# Tuning a nanobody against urease subunit gamma

The target is urease subunit gamma from Ureaplasma parvum serovar 3.

Target sequence: MNLSLREVQKLLITVAADVARRRLARGLKLNYSEAVALITDHVMEGARDGKLVADLMQSAREVLRVDQVMEGVDTMVSIIQVEVTFPDGTKLVSVHDPIYK

Starting nanobody: EVQLVESGGGLVQPGGSLRLSCAASGFILLYYYLSWVRQAPGKGLEWIGRIHNPIIWIYNPSLQSLVTISRDNSKNTLYLQMNSLRAEDTATYYCARDNHGSPGEMDYWGQGTTVTVSS

Modelled complex:
């Protein structure tokens, strides 16, 4: 397999998000890196599905509640921007306050 | 040895723009979270934003509209582009490396570069 550095980094996000999902299913609270990975994976998969930027900006804010993350993680992730490839091109998706109460 | 060296500060008029640079050495930039932080005279530290891997940025919401963080991996350099500057943006600007296992806690800091916004 011959992957670019960018492709490797995207795969690492996917793996981290899968780990985060398994930990949530066991009732564990996510740390900072797991929370960022899970939100980012939602955006990447939505873009691959051809969803609109505007829809992803909203749906990404519904992925994680404050009670699913360790104390303080919600304030550490106030605005996340993700560069993702849609079927029609590469776009920037900005998600404000992605961890909801 | 880990080093972070900021440059590009100076005097700028309100409404102006400035790009700060942070030259990094002694570590592989891609494997660490890098942050820009500022300190206005007589004030505490204010975190501006953090860059992760090539596709993820995290910003302070009060500053997001003013700033863009980028990097050049070939030069191992982090950038802070600032636009529409105001007097309250006068500060010393630092780049910092987040602790590898504890994002948000900085283990290495640059010396800082001073930006003065004055008419």
């Amino acid at each position: 397999m011959n992957l670019s550095l960018r492709e490797v980094q995207k795969l690492l996000i996917t793996v981290a998000a899968d780990v985060a999902r398994r930990r949530l299913a066991r009732g564990l609270k996510l740390n900072y890196s797991e929370a960022v990975a899970l939100i980012t994976d939602h955006v990447m998969e939505g873009a691959r599905d051809g969803k609109l930027v505007a829809d992803l900006m909203q749906s990404a804010r519904e992925v994680l509640r404050v009670d699913q993350v360790m104390e303080g993680v919600d304030t550490m992730v106030s605005i996340i921007q993700v560069e993702v490839t849609f079927p029609d091109g590469t776009k920037l998706v900005s998600v404000h306050d992605p961890i909801y109460k | 040895e880990v080093q972070l060296v900021e440059s590009g500060g100076g005097l700028v008029q309100p409404g102006g723009s400035l790009r700060l640079s942070c030259a990094a050495s002694g570590f592989i930039l891609l494997y660490y979270y890098l942050s820009w932080v500022r300190q206005a005279p007589g004030k505490g530290l204010e975190w501006i934003g953090r860059i992760h891997n090539p596709i993820i940025w995290i910003y302070n919401p009060s500053l997001q509209s003013l700033v863009t963080i980028s990097r050049d991996n070939s030069k191992n350099t982090l950038y802070l582009q600032m636009n529409s500057l105001r007097a309250e943006d006068t500060a010393t600007y630092y780049c910092a490396r987040d602790n590898h296992g504890s994002p948000g806690e900085m283990d290495y800091w640059g010396q800082g570069t001073t930006v003065t916004v004055s008419s």

Every structure and every verdict on binding here comes from computation, not from experiment. Residues are numbered sequentially along each chain, not by an antibody scheme.

The starting design sits mainly on its CDR2 loop. Binder Ile55, Trp57 and Tyr59 form backbone hydrogen bonds with Glu83, Gln81 and Ile79 of a target strand. Between them, binder Ile56 nestles against target Ile13, Val36, Thr40 and Ile80, and binder Ile58 meets target Val77 and Ile80. Nearby, the binder's Tyr33, Arg50, His52 and Pro103 gather around Tyr32 on a target helix.

## Round 1: I56N and W57H

With I56N and W57H, predicted affinity falls sharply. No reliable pose emerges, so the new contacts are unknown. Asparagine puts a polar amide where isoleucine filled a largely hydrophobic patch, while histidine shrinks the ring that lay against target Gln81, Glu83 and Leu92. Either could be responsible, and both are dropped.

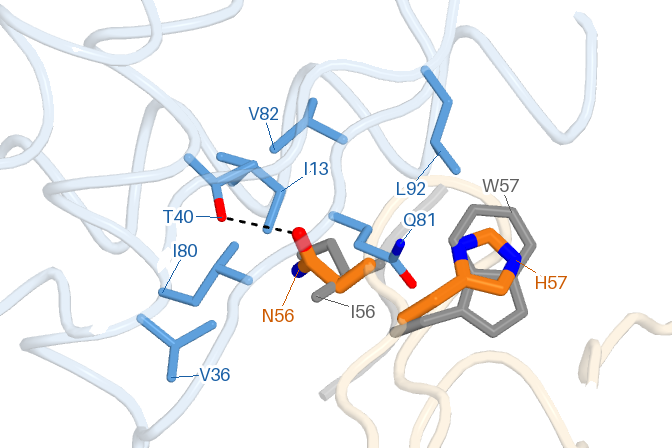
I56N and W57H near target Ile13, Val36 and Gln81, with old side chains gray, new ones orange and target residues blue. Throughout, dashed lines are the polar contacts of just the one model drawn; the text counts only contacts that most of the models share.

## Round 2: W57R

W57R ranks better than the start and is carried forward. Arginine keeps the backbone hydrogen bond and packing with target Gln81, gives up target Leu92, and forms a salt bridge with target Glu83. Binder Tyr59 also gains a hydrogen bond to that glutamine. A long, flexible side chain may suit this partly polar strand surface better than a rigid indole.

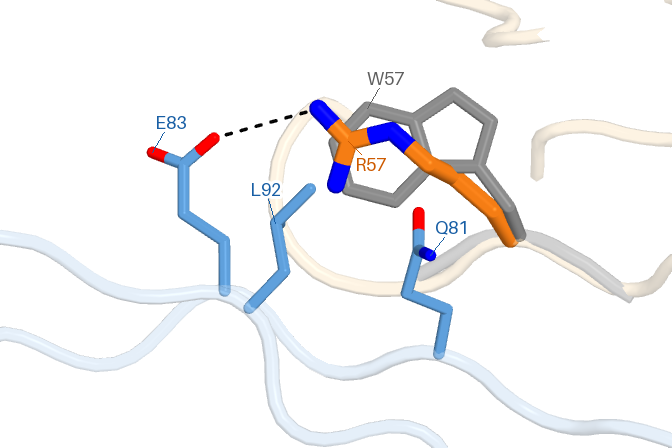
W57R beside target Gln81, Glu83 and Leu92.

## Round 3: I58M and P103Y

The pair I58M and P103Y is computed to be unfavorable and is discarded. Methionine keeps isoleucine's partners and also reaches target Tyr32. In CDR3, the new tyrosine hydrogen-bonds to the backbone of target Met76 but loses proline's packing against target Tyr32. New contacts do not guarantee improvement, and neither mutation can be blamed alone.

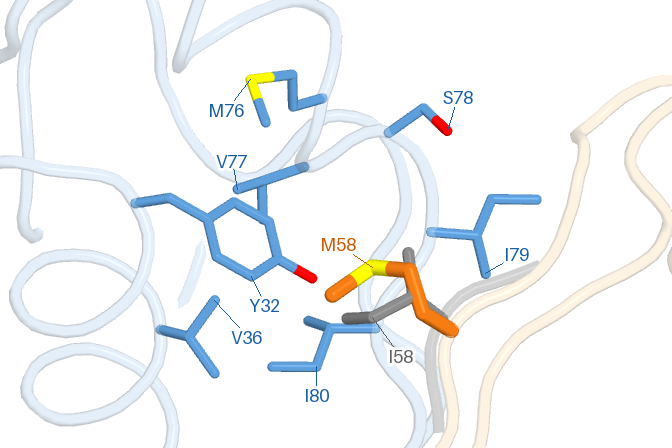
I58M among target Tyr32, Val77 and Ile80.

## Round 4: H52I and I58L

Combining H52I with I58L leaves predicted affinity about the same, so neither is kept. Leucine covers target Val77 and Ile80 as isoleucine did. Binder Ile52 loses histidine's hydrogen bond to target Tyr32 and only grazes that residue, suggesting that the bond is dispensable.

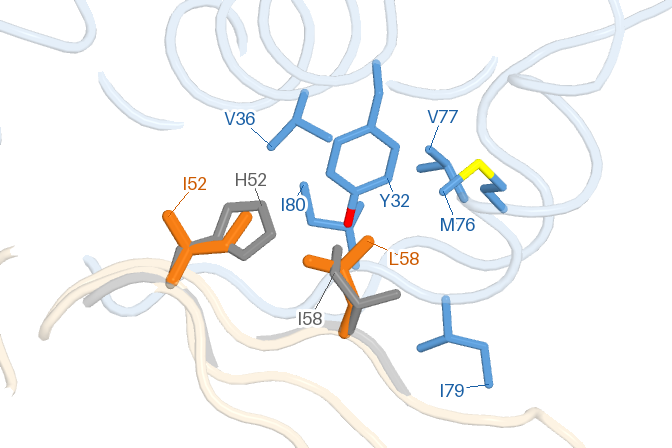
H52I and I58L near target Tyr32, Val36, Val77 and Ile80.

## Round 5: L34M

L34M ranks level with the best design so far and is not retained. Neither side chain at this CDR1 position makes lasting contact with the target, which probably explains why exchanging one hydrophobic residue for another matters little.

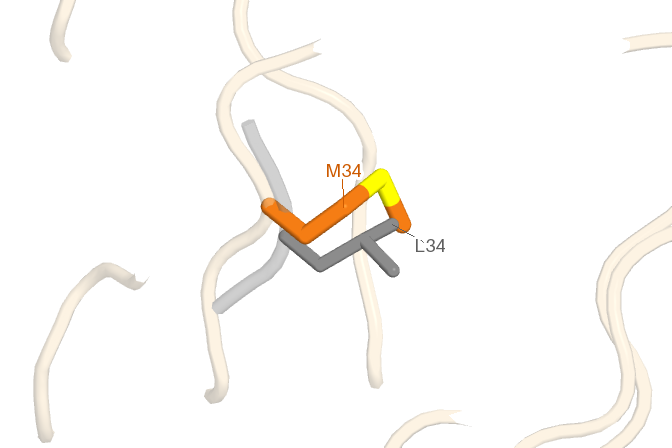
L34M, with no target residue near enough to draw.

## Round 6: I58V

I58V is computed to be neutral. Valine, one carbon shorter, only brushes target Val77, Ile80 and their neighbors, where isoleucine packed steadily against those two. A snug fit here seems unnecessary, though isoleucine stays.

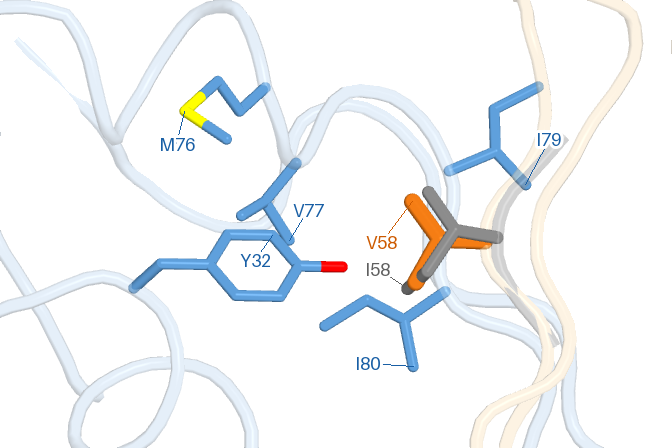
I58V facing target Met76, Val77 and Ile80.

## Round 7: R57M

Predicted affinity holds steady with R57M. Methionine preserves the backbone bond and packing with target Gln81 but cannot form a salt bridge with target Glu83. This suggests that arginine's advantage over tryptophan owes more to its long, flexible shape than to its charge. Arginine remains in place.

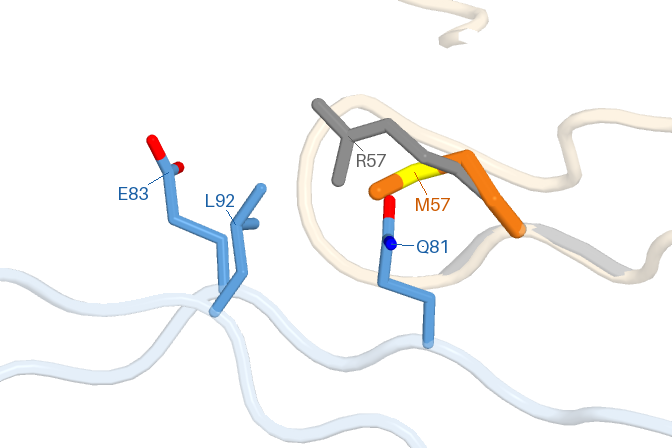
R57M alongside target Gln81, Glu83 and Leu92.

## Round 8: L30N and I58V

Together, L30N and I58V make no appreciable difference to the ranking and are set aside. Binder Leu30 touched target Leu5 and Gln9, whereas asparagine keeps only the first. Valine again makes glancing contacts, so both positions appear to tolerate lighter packing.

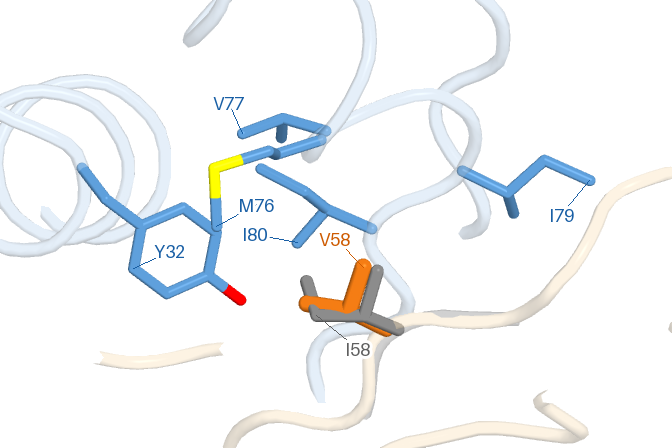
I58V near target Tyr32, Val77 and Ile80.

## Round 9: L30S and I58L

L30S with I58L is predicted neither to stabilize nor to destabilize the complex. The small serine has no steady target partner, while binder Leu58 rests against target Tyr32, Val77 and Ile80. The contacts of binder Leu30 therefore seem to contribute little. The best design so far still carries only W57R.

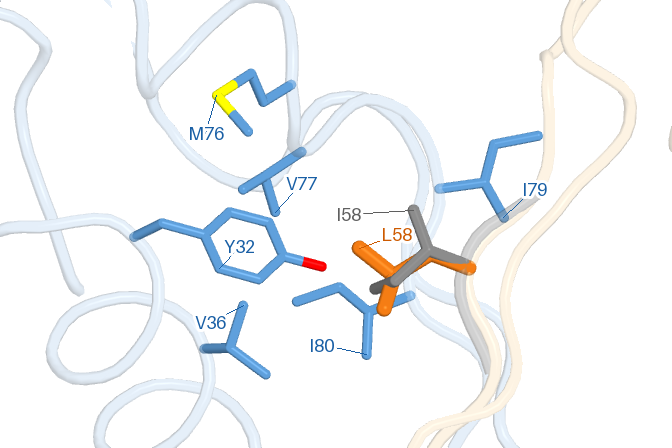
I58L among target Tyr32, Val77 and Ile80.

## Round 10: R57S and Y59N

The design with R57S and Y59N ranks far lower and is rejected. It cannot be placed on the target with confidence. The original side chains lay across target Ile79, Gln81 and Glu83, and shortening both may leave the backbone pairing poorly supported. Their separate effects are unknown.

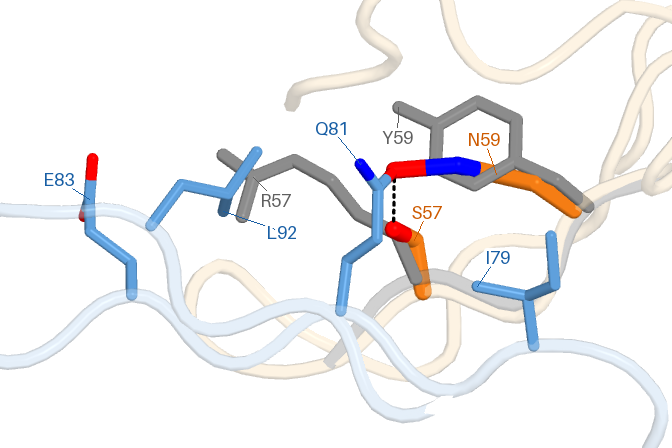
R57S and Y59N by target Ile79, Gln81 and Glu83.

## Round 11: Y33D

Y33D leaves the ranking essentially unchanged and is not adopted. The binder's tyrosine leaned on target Tyr32 and hydrogen-bonded to target Ser33, whereas aspartate just skims the former. Those contacts may be minor, or new ones elsewhere with target Gln9 and Leu12 may offset their loss.

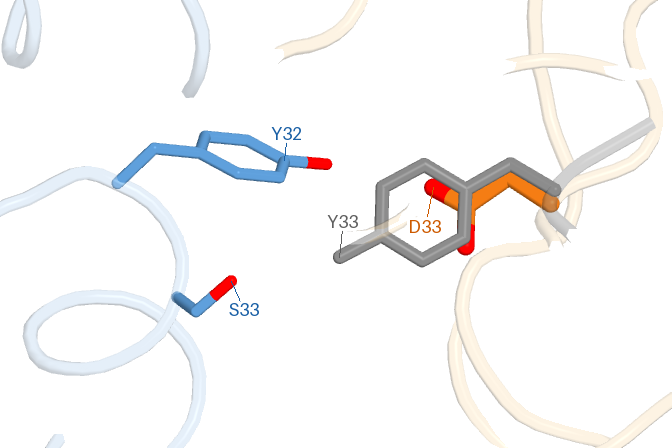
Y33D next to target Tyr32 and Ser33.

## Round 12: R57N

R57N is predicted to destabilize the complex greatly, so arginine stays. Asparagine keeps the backbone bond to target Gln81 and adds another hydrogen bond there, but loses the packing and the salt bridge with target Glu83. Since uncharged methionine is tolerated, lost charge alone is an unlikely cause. A short polar amide may simply cover this strand poorly.

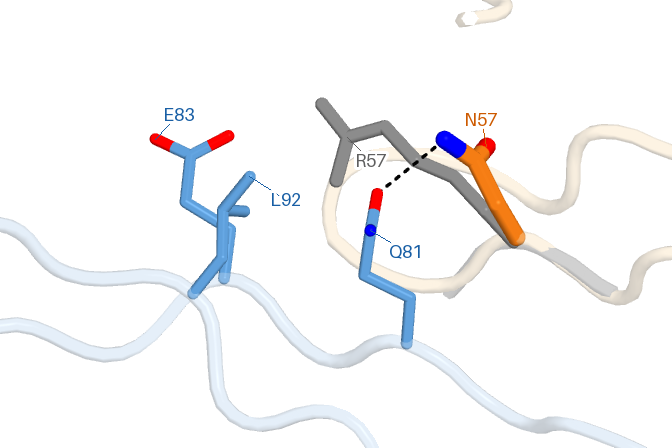
R57N beside target Gln81, Glu83 and Leu92.

## Round 13: R50Y and R57K

When R50Y accompanies R57K, predicted affinity falls steeply, and both are dropped. No dependable pose is available to explain why. Binder Arg50 hydrogen-bonded to target Tyr32, and a rigid aromatic ring may fit badly in its place. Lysine is the milder substitution, but this round cannot separate the two.

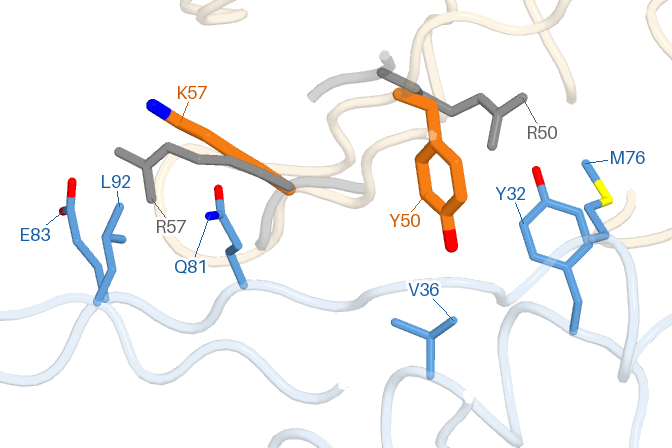
R50Y and R57K with target Tyr32, Met76, Gln81 and Glu83.

## Round 14: L30S and P54V

L30S plus P54V ranks about even with the best design so far and is not kept. Binder Pro54 made only faint contacts, while valine lies against target Arg6 and its backbone hydrogen-bonds to target Gln9. Serine gives up most of leucine's contact. The effects may cancel, or both may be small.

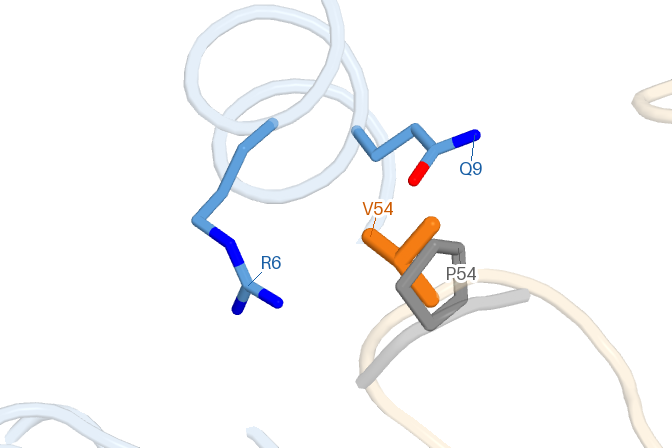
P54V near target Arg6 and Gln9.

## Round 15: H52V and R57K

The computed effect of H52V with R57K is negligible, and neither goes forward. Valine loses histidine's hydrogen bond to target Tyr32, and lysine retains only the backbone bond to target Gln81. Lysine's acceptability here fits a preference for long, flexible side chains and points suspicion toward R50Y in round 13, without proving it.

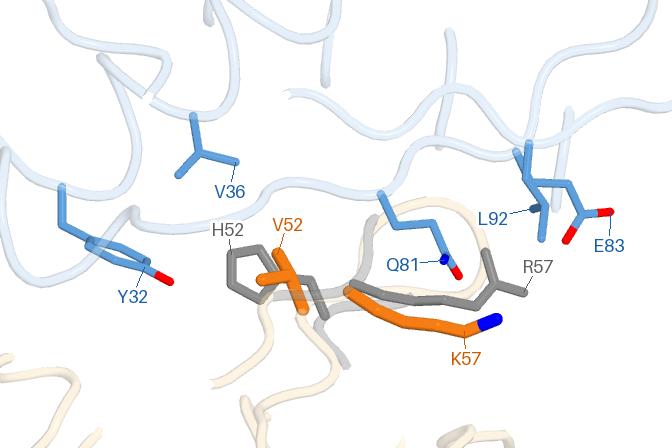
H52V and R57K with target Tyr32, Val36, Gln81 and Glu83.

## Round 16: H52I and I55F

With H52I and I55F, predicted affinity rises, and both join W57R. Binder Phe55 keeps the backbone bond to target Glu83 and contacts with target Gln9, Lys10 and Ile13, while extending to target Arg6 and Met44. Binder Ile52 rests on target Tyr32 without histidine's hydrogen bond. The larger ring plausibly fills space along the helices, but I55F is never tested alone, so the gain belongs to the pair.

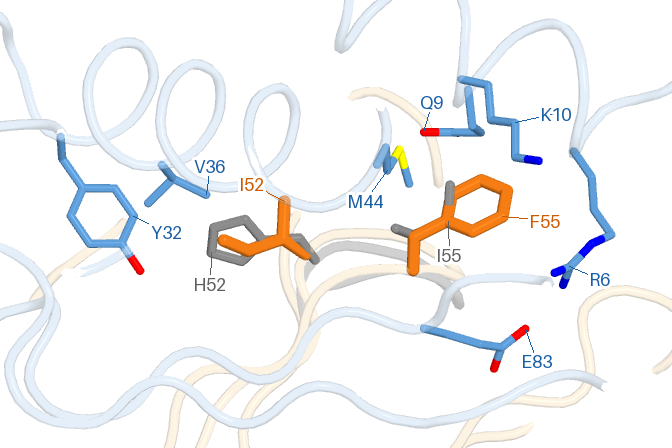
H52I and I55F among target Arg6, Gln9, Tyr32 and Met44.

## Round 17: P54D and G104L

Adding P54D and G104L ranks higher than the best design so far, and both are kept. Binder Asp54 preserves proline's packing against target Gln9 and adds backbone and side-chain hydrogen bonds to it. In CDR3, leucine makes a hydrophobic contact with target Met76, where glycine had no steady partner. Together these apparently outweigh losses along the strand, including binder Arg57's salt bridge.

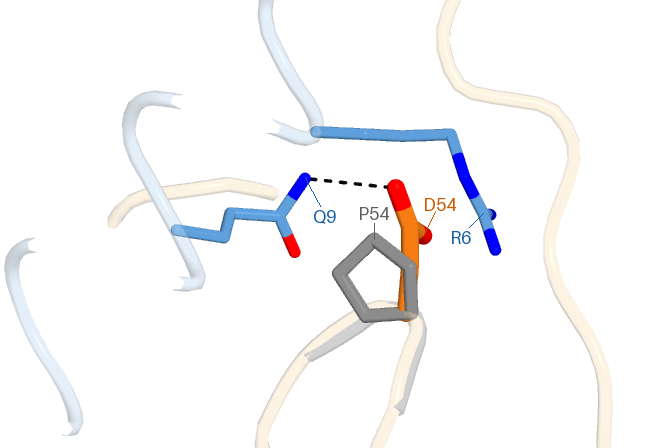
P54D beside target Arg6 and Gln9.

## The final design

The overall best carries H52I, P54D, I55F, W57R and G104L. It ranks far better than the start, and its interface is predicted with moderate confidence.

Final sequence: EVQLVESGGGLVQPGGSLRLSCAASGFILLYYYLSWVRQAPGKGLEWIGRIINDFIRIYNPSLQSLVTISRDNSKNTLYLQMNSLRAEDTATYYCARDNHGSPLEMDYWGQGTTVTVSS

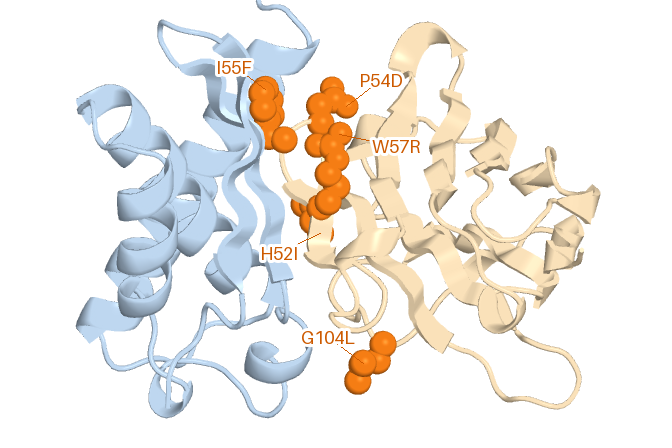
The final complex, with the target pale blue, the binder pale orange and side chains that differ from the start as orange spheres.

## What this target wants from a binder

The predictions favor a CDR2 whose backbone pairs with the target strand from Ile79 to Glu83 through binder positions 55, 57 and 59. Position 57 shows the clearest side-chain preference: long and flexible, as in arginine or methionine, with charge apparently optional. Hydrophobic Ile56, aromatic Tyr59 and Arg50 are worth preserving in the binder, although each is changed only alongside position 57.

Around that core, the predictions favor two binder pairs. Phe55 with Ile52 presents nonpolar surface to the target helices, while Asp54 with Leu104 supplies hydrogen bonds for target Gln9 and a hydrophobic partner for target Met76. Binder positions 30, 33 and 34 tolerate the substitutions tried, and position 58 accepts isoleucine, leucine or valine.

The predictions argue against asparagine at binder position 57, and against pairing a short polar residue there with another at 56 or 59. They also disfavor R50Y with R57K and, less severely, I58M with P103Y.